The starting design is a helical minibinder of 78 residues, set against a hotdog fold thioesterase from Actinomycetota. Its first two helices lie across the target's strands and reach the neighbouring loops and a helix. All structures and binding effects here are model predictions, and experiments might show something different.

The target sequence: MDNEELLRIYHDRGEGALDKKMGIKIILAEPGRMIGTMPVEGNTQPMGILHGGASVVLAETLGSFGTWIHAGADRKVVGIEINATHHKAATSGLITGTATAISLGKTLCSWDIVLTNEQGERTCTARLTCLILAER

The starting binder: MRESDEDRRRRERLREQIYDLAIELARVVYRSTGDAEEKHREVSRDMAKVRRYIRRGQLEEAIEELERAIREYRRRRR

Structure prediction before any mutation:
């Protein structure tokens, strides 16, 4: 299954029901590189700035889908650890996430994820580890 | 048989440029009018062509397509 079909399945199936609610979209999927977007609007905490957890969800989606592309369509992938540091508040506009693979193994994948605002400023840095489950 | 180191480094530089331009395209489209789903459909349409060029190894064509699309959306700014 090629990456275009995988992107179509991601957007059509509602696998990211949370992703859909949040407006998360993947715009480029390459081996070891994932790029996606999320609006600040609709994803704010009570004071009107982007919820830190929303940034974490975008990071999780990018690394998990990137791991799935690496592992193959018939494999199951689960995130097992994520951490994030929030550097800058975002109040409006589009957040862009870029995931770059640190390691793509048979069982474990790790990703470095950087989120940026519309001015290209880093708002969040995350690291995600995914487990590729045994075939069956 | 194997791609030279210089050829590989050149292709990597072109891919990084594509990634930067894809982000810029999304930003420019997001500033246009329309709701989030319309904006996503527009980005997806432009990116489908770009991804096709990438798959064919036509990285310079992918860059040209991204630059063209960005110029078009910038011309539409309100």
């Amino acid at each position: 299954m090629d990456n275009e079909e995988l992107l179509r399945i991601y957007h059509d199936r509602g696998e990211g029901a949370l992703d859909k609610k949040m407006g998360i979209k993947i715009i480029l999927a390459e081996p070891g590189r994932m790029i996606g977007t999320m609006p600040v609007e609709g994803n704010t905490q009570p004071m009107g700035i982007l919820h830190g957890g929303a940034s974490v969800v975008l990071a999780e989606t990018l690394g998990s889908f990137g791991t799935w592309i690496h592992a193959g369509a018939d494999r199951k992938v689960v995130g097992i650890e994520i951490n994030a540091t929030h550097h800058k508040a975002a109040t409006s506009g589009l957040i862009t996430g870029t995931a770059t693979a640190i390691s793509l193994g048979k069982t474990l994948c790790s990703w470095d994820i950087v989120l940026t605002n519309e001015q290209g400023e880093r708002t969040c840095t995350a690291r995600l580890t995914c487990l590729i489950l045994a075939e069956r | 048989m194997r791609e030279s180191d210089e050829d590989r480094r050149r292709r990597e530089r072109l891919r990084e440029q594509i990634y930067d331009l894809a982000i810029e395209l999304a930003r420019v489209v997001y500033r246009s009018t329309g709701d989030a789903e319309e904006k996503h459909r527009e980005v997806s349409r432009d990116m489908a062509k770009v991804r096709r060029y990438i798959r064919r190894g036509q990285l310079e064509e992918a860059i040209e397509e991204l630059e063209r699309a960005i110029r078009e959306y910038r011309r539409r700014r309100r």

On the binder's first helix, Tyr19 and Ile23 rest on the target's Ile35, while Arg15, Glu16 and Arg31 form salt bridges to the target's Glu30, Arg33 and Glu118. On the second, Val43 and Met47 cover the target's Ile27 and Leu28. Every mutation is made in the binder, on the working design, meaning the best one so far.

We begin with arginine 27 to asparagine. The arginine hydrogen-bonds to the target's Thr116 and Asn117 backbone and leans on Glu118. Predicted binding is about unchanged, so arginine stays. Asparagine keeps only the Glu118 contact, which suggests those hydrogen bonds add little.

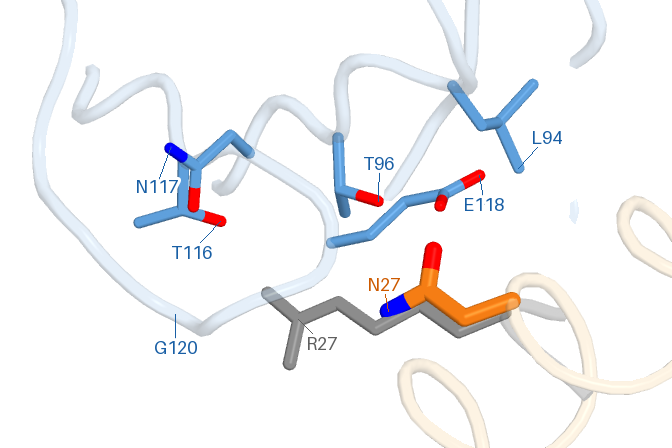
Arginine 27 to asparagine near the target's Thr116, Asn117 and Glu118, with the old side chain gray, the new one orange and target residues blue. These views use one predicted model apiece and draw its polar contacts as dashes; the text follows the consensus of the predictions, so the two can differ.

Next comes isoleucine 54 to methionine, where the isoleucine only grazes the target's Leu28 and Glu30. The mutation is expected to help and enters the working design. Methionine settles against Leu28, probably because its longer, flexible chain reaches that hydrophobic surface more easily.

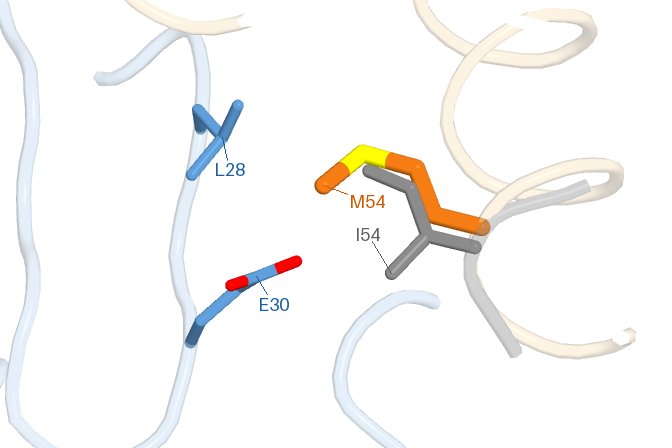
Isoleucine 54 to methionine beside the target's Leu28 and Glu30.

Now we combine glutamate 16 to arginine, isoleucine 18 to leucine and arginine 51 to glycine. On the target, Glu16 pairs with Arg33, Ile18 brushes Leu28, and Arg51 engages Glu4, Leu7 and the Ile27 backbone. Predicted affinity is far lower, and the variant is dropped. It has no reliable placement, so we can only suspect the repulsion between two arginines or the loss of a side chain at 51.

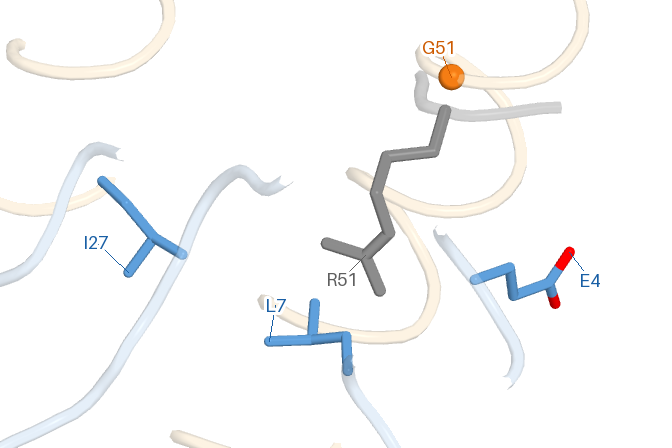
Arginine 51 to glycine near the target's Glu4, Leu7 and Ile27.

Another variant takes histidine 40 to arginine, arginine 51 to phenylalanine and glutamate 60 to proline. His40 lies against the target's His11 and Lys25, Arg51 sits as before, and Glu60 has no lasting target contact. This underperforms badly in silico and is discarded. Again the pose is uncertain. Proline may disturb the binder's third helix, or arginine may be repelled by the target's Lys25.

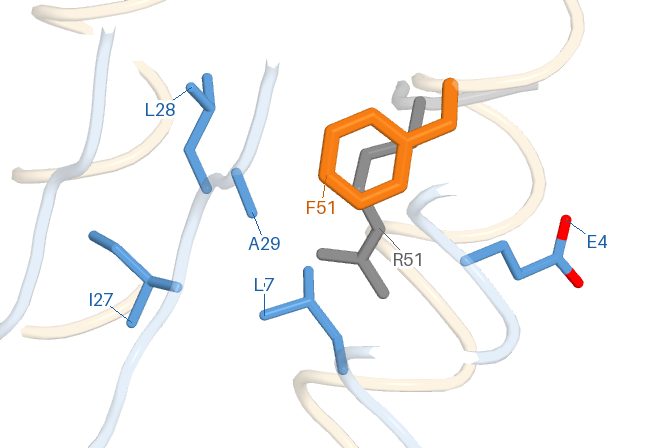
Arginine 51 to phenylalanine among the target's Glu4, Leu7 and Leu28.

Then we try histidine 40 to tyrosine alone, at that same spot by the target's His11 and Lys25. The modelled interaction gets weaker, so histidine remains. Tyrosine keeps both neighbours and adds a hydrogen bond to His11, leaving the decline unexplained.

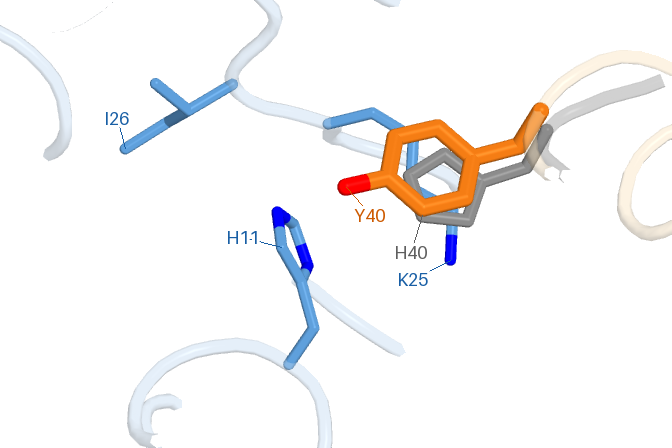
Histidine 40 to tyrosine by the target's His11 and Lys25.

Consider arginine 27 to glutamine, valine 43 to isoleucine and arginine 51 to phenylalanine. These replace contacts with the target's Thr116 to Glu118, its Ile27, and its Glu4 and Leu7, respectively. Predicted affinity holds roughly level, and none is adopted. Gln27 loses the hydrogen bonds, Ile43 stays on Ile27, and Phe51 trades a salt bridge for packing that extends to the target's Asn3 and Leu28. Position 51 apparently need not be charged.

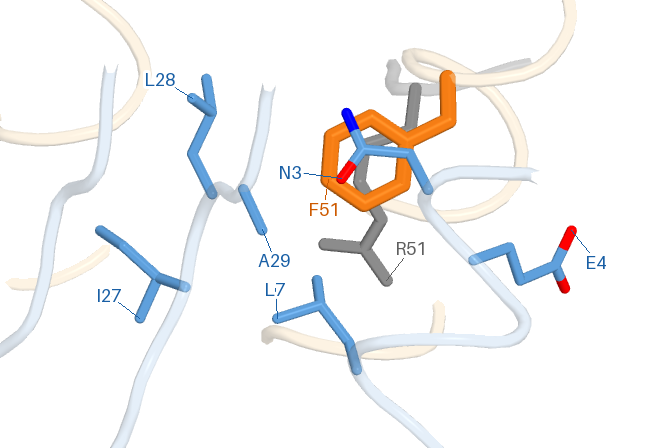
Arginine 51 to phenylalanine with the target's Asn3, Glu4, Leu7 and Leu28.

We turn to tyrosine 30 to phenylalanine, glutamate 37 to arginine and arginine 55 to leucine. Tyr30 touches the target's Leu94, while Glu37 and Arg55 pair with its Lys25 and Glu4. Predicted binding is reduced, and we keep the working design. Phe30 adds the target's Pro39 and Gly93, and Leu55 meets its Asp2, but both salt bridges vanish, as does the one from the binder's Arg51. Lost charge pairing is a plausible cause.

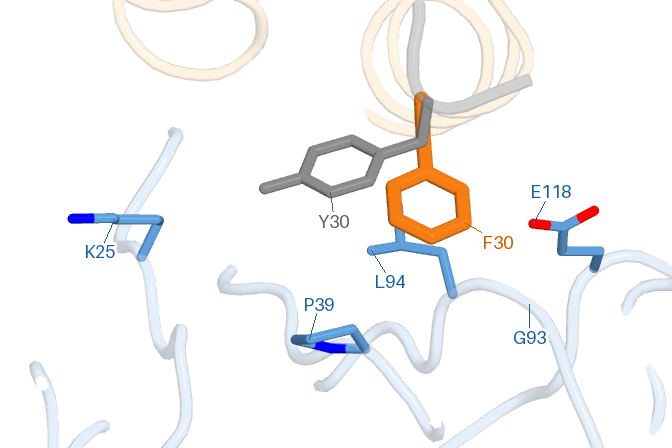
Tyrosine 30 to phenylalanine near the target's Pro39, Gly93 and Leu94.

The next variant has alanine 36 to serine, valine 43 to isoleucine, arginine 51 to methionine and arginine 68 to glycine. Ala36 and Arg68 make no regular target contact, Val43 covers the target's Ile27, and Arg51 reaches its Glu4 and Leu7. Predicted affinity is much higher, and all four are carried forward. Ser36 and Gly68 stay clear of the target, and Ile43 keeps Ile27. Met51 spreads over Glu4, Leu7, Leu28 and Ala29. A flexible hydrophobic chain plausibly suits this largely nonpolar patch, though we cannot separate its share.

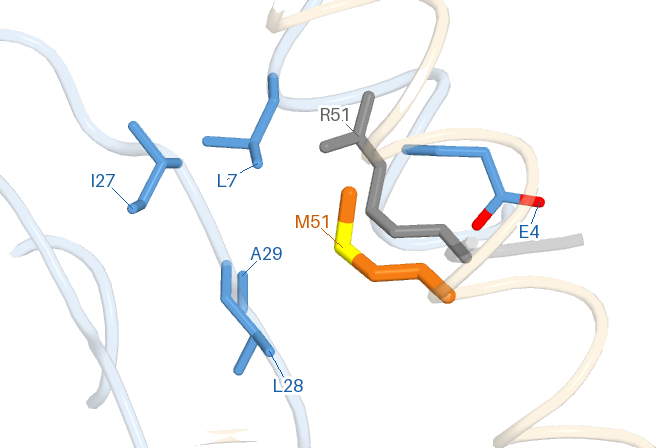
Arginine 51 to methionine among the target's Glu4, Leu7, Leu28 and Ala29.

From there we make glutamate 16 to tryptophan, arginine 31 to tyrosine and methionine 47 to leucine. The first two form salt bridges with the target's Arg33 and Glu118, and Met47 spans its Ile27 and Leu28. The combination is expected to hurt and is set aside. Trp16 lies on Arg33 and the target's Thr98, Tyr31 hydrogen-bonds to Glu118, and Leu47 misses Leu28. The new contacts may not repay the lost charge pairs and reach.

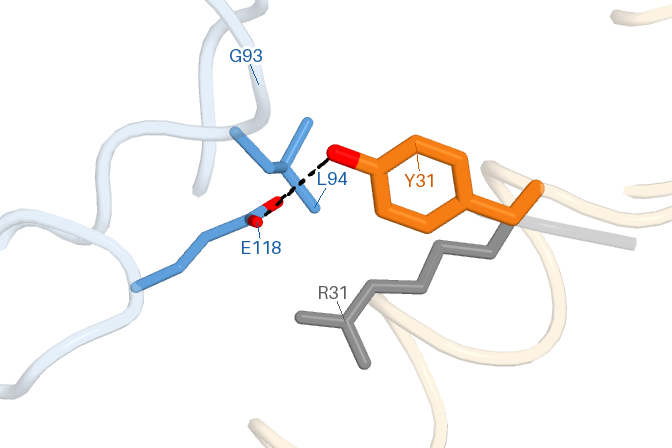
Arginine 31 to tyrosine beside the target's Glu118.

Now take lysine 39 to methionine, histidine 40 to tyrosine and glutamate 42 to glutamine. Only His40 has steady target contacts, with His11 and Lys25. The variant outperforms in silico and becomes the working design. Tyr40 now also reaches the target's Ile27, Met39 skims its Thr37, and Gln42 stays away. The binder's Ser36 gains a hydrogen bond to the target's Gly23 backbone. Since tyrosine alone was unfavourable earlier, its value probably depends on the surrounding residues, or the other mutations supply the gain.

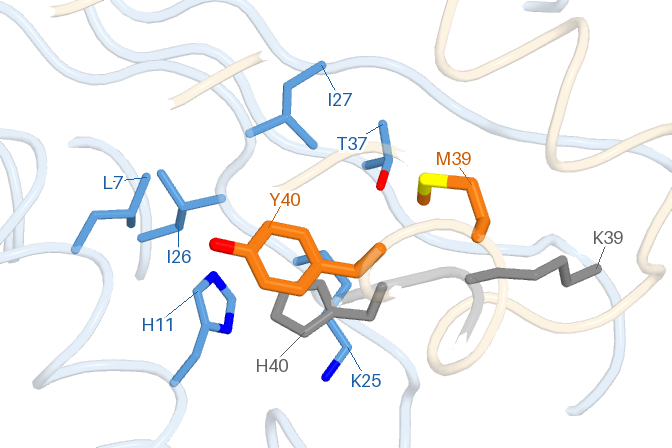
Histidine 40 to tyrosine and lysine 39 to methionine near the target's His11, Lys25, Ile27 and Thr37.

Next are arginine 27 to glutamine, glutamate 37 to lysine and arginine 41 to lysine. Arg27 binds the target's Thr116 to Glu118, and Arg41 has no steady partner. Glu37 pairs with the target's Lys20 and Lys25 but sits near its Glu15. The modelled interaction is about as strong as before, so nothing is kept. Gln27 retains only Glu118, and Lys37 hardly reaches Lys25. Relief from Glu15 may offset the lost salt bridges, so Glu37 looks dispensable here.

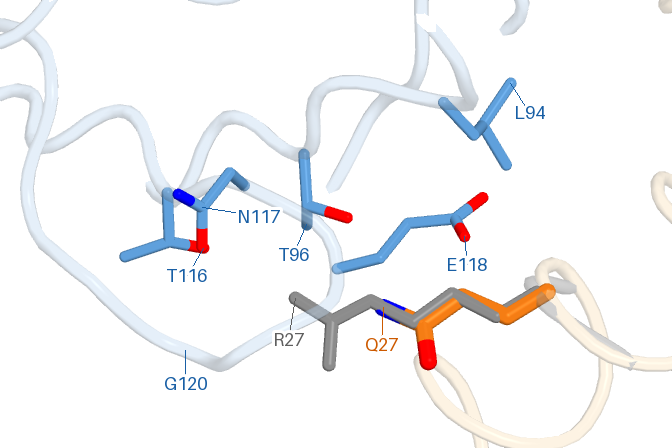
Arginine 27 to glutamine near the target's Thr116, Asn117 and Glu118.

Then come tyrosine 19 to phenylalanine, arginine 27 to tyrosine, alanine 48 to arginine and arginine 55 to glutamate. On the target, Tyr19 covers Leu28, Arg33 and Ile35 and hydrogen-bonds to Glu30. Arg27 sits as before, Ala48 grazes Glu4, and Arg55 pairs with Asp2 and Glu4. Predicted binding is sharply reduced, and the variant is dropped. Phe19 still packs but loses the hydrogen bond, Tyr27 finds the target's Leu94 and Thr96, and Arg48 scarcely engages. Glu55 gains backbone hydrogen bonds but puts negative charge beside Asp2, a likely penalty.

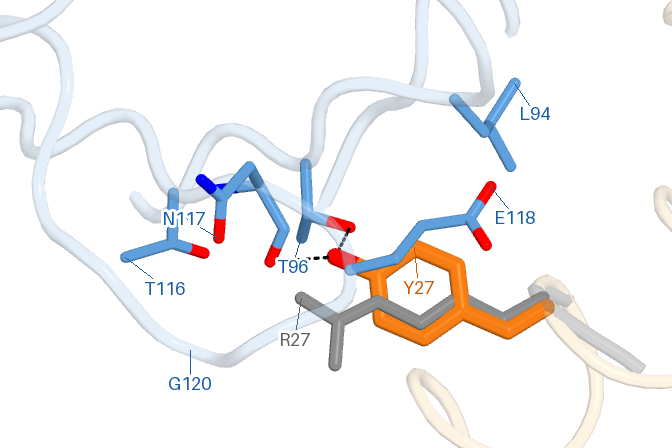
Arginine 27 to tyrosine among the target's Leu94, Thr96, Asn117 and Glu118.

We move to arginine 15 to glycine, isoleucine 18 to phenylalanine, serine 36 to arginine and glutamate 37 to leucine. In order, the old residues meet the target's Glu30, Leu28 (lightly), Gly23, and Lys20 and Lys25. The modelled interaction gets much weaker, and we leave these behind. No dependable pose emerges. Glycine may loosen the first helix as salt bridges are removed, and arginine may be unwelcome near the target's lysines.

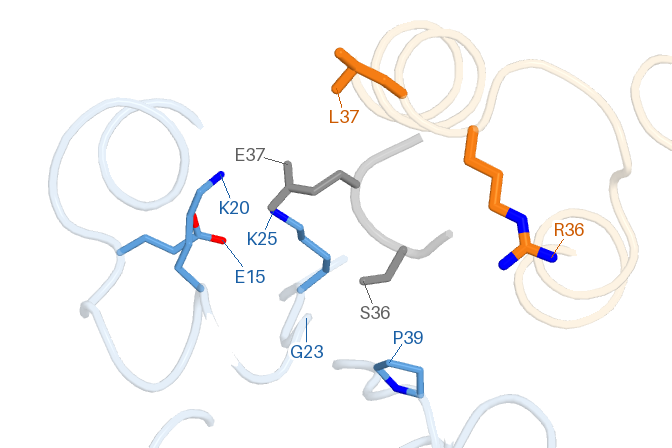
Serine 36 to arginine and glutamate 37 to leucine, laid onto the earlier design's pose near the target's Lys20, Gly23 and Lys25.

Now we isolate tyrosine 30 to leucine, where the ring covers the target's Pro39, Gly93 and Leu94. Predicted affinity is lower, so tyrosine stays. Leucine touches only Leu94, and the binder's Tyr40 slips off the target's Ile27. A broad ring seems to cover this surface better.

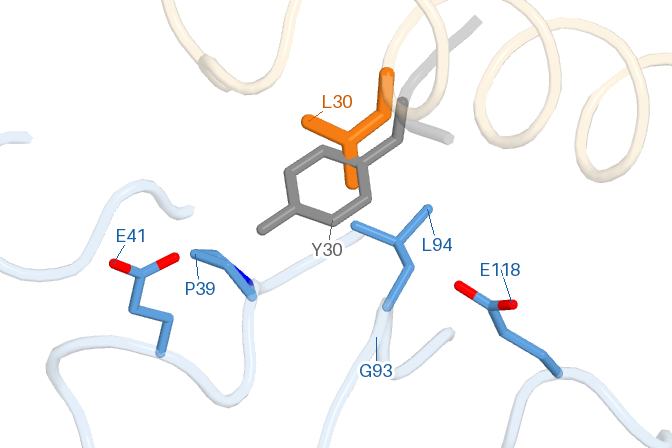
Tyrosine 30 to leucine by the target's Pro39, Gly93 and Leu94.

Another variant joins glutamate 16 to proline, alanine 26 to glutamine, glutamate 37 to serine and methionine 51 to isoleucine. The glutamates pair with the target's Arg33 and lysines, Ala26 brushes its Ile27, Thr37 and Leu94, and Met51 fills the patch around its Leu7. This is expected to hurt greatly and is not retained. Gln26 gains a hydrogen bond to the target's Thr96, but the glutamates' salt bridges disappear, and Ile51 loses Leu7, Leu28 and Ala29. Shorter reach and a proline within a helix could both contribute.

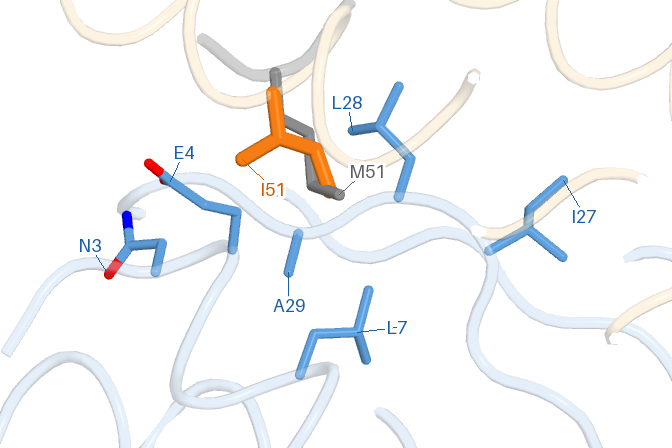
Methionine 51 to isoleucine near the target's Glu4, Leu7, Leu28 and Ala29.

Now consider tyrosine 19 to aspartate, isoleucine 23 to leucine, serine 36 to glutamine and tyrosine 40 to methionine. On the target, Tyr19 spans Leu28 to Ile35, Ile23 covers Ile35 and Thr96, Ser36 meets Gly23, and Tyr40 lies on His11, Lys25 and Ile27. The variant underperforms by a wide margin in silico and is discarded. Leu23 keeps its partners, Gln36 adds hydrogen bonds to the target's Thr37, and Met40 loses His11. Asp19 leaves Leu28, faces Glu30 with like charge, and pairs with Arg33 in place of the binder's Glu16. It is the likeliest culprit.

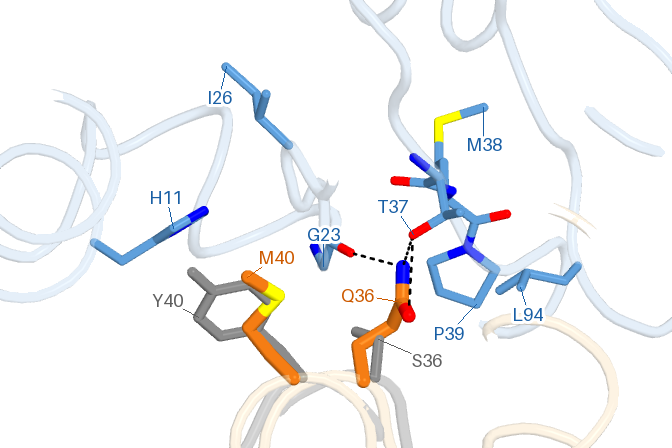
Serine 36 to glutamine and tyrosine 40 to methionine near the target's His11, Gly23, Thr37 and Pro39.

The best design overall carries Ser36, Met39, Tyr40, Gln42, Ile43, Met51, Met54 and Gly68. Its modelled interface is confident, and its predicted binding is far better than at the start.

The final binder: MRESDEDRRRRERLREQIYDLAIELARVVYRSTGDSEEMYRQISRDMAKVMRYMRRGQLEEAIEELEGAIREYRRRRR

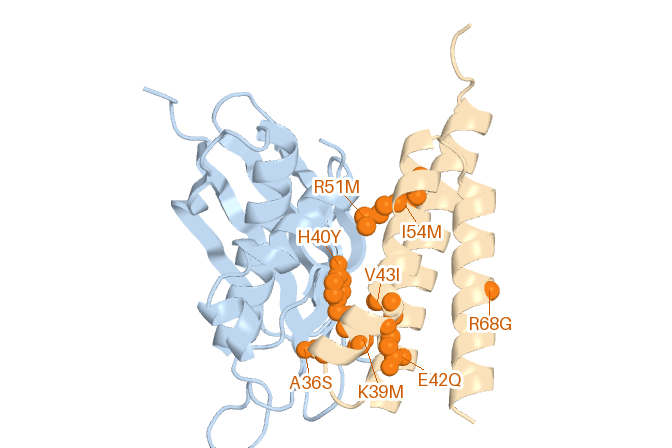
The whole final complex, with the target pale blue, the binder pale orange and side chains that differ from the start as orange spheres.

So what does this target want? The predictions favor hydrophobic coverage of its Leu7, Ile27, Leu28 and Ile35, supplied by the binder's Tyr19, Ile23, Ile43, Met47 and Met51. Methionine also helped at 54, although that contact does not persist in the final model. They favor a ring at 30 over the target's Pro39 and Leu94, while tyrosine at 40 depends on context.

Around that core, they favor complementary charges: the binder's Arg15, Glu16, Arg31 and Arg55 facing the target's Glu30, Arg33, Glu118, and Asp2 and Glu4. Position 27 accepts smaller polar residues, and 37 can tolerate losing its salt bridges. With the caution that most evidence comes from combined mutations, the predictions argue against acids at 19 or 55, reduced reach at 30, 47 or 51, and prolines within the helices.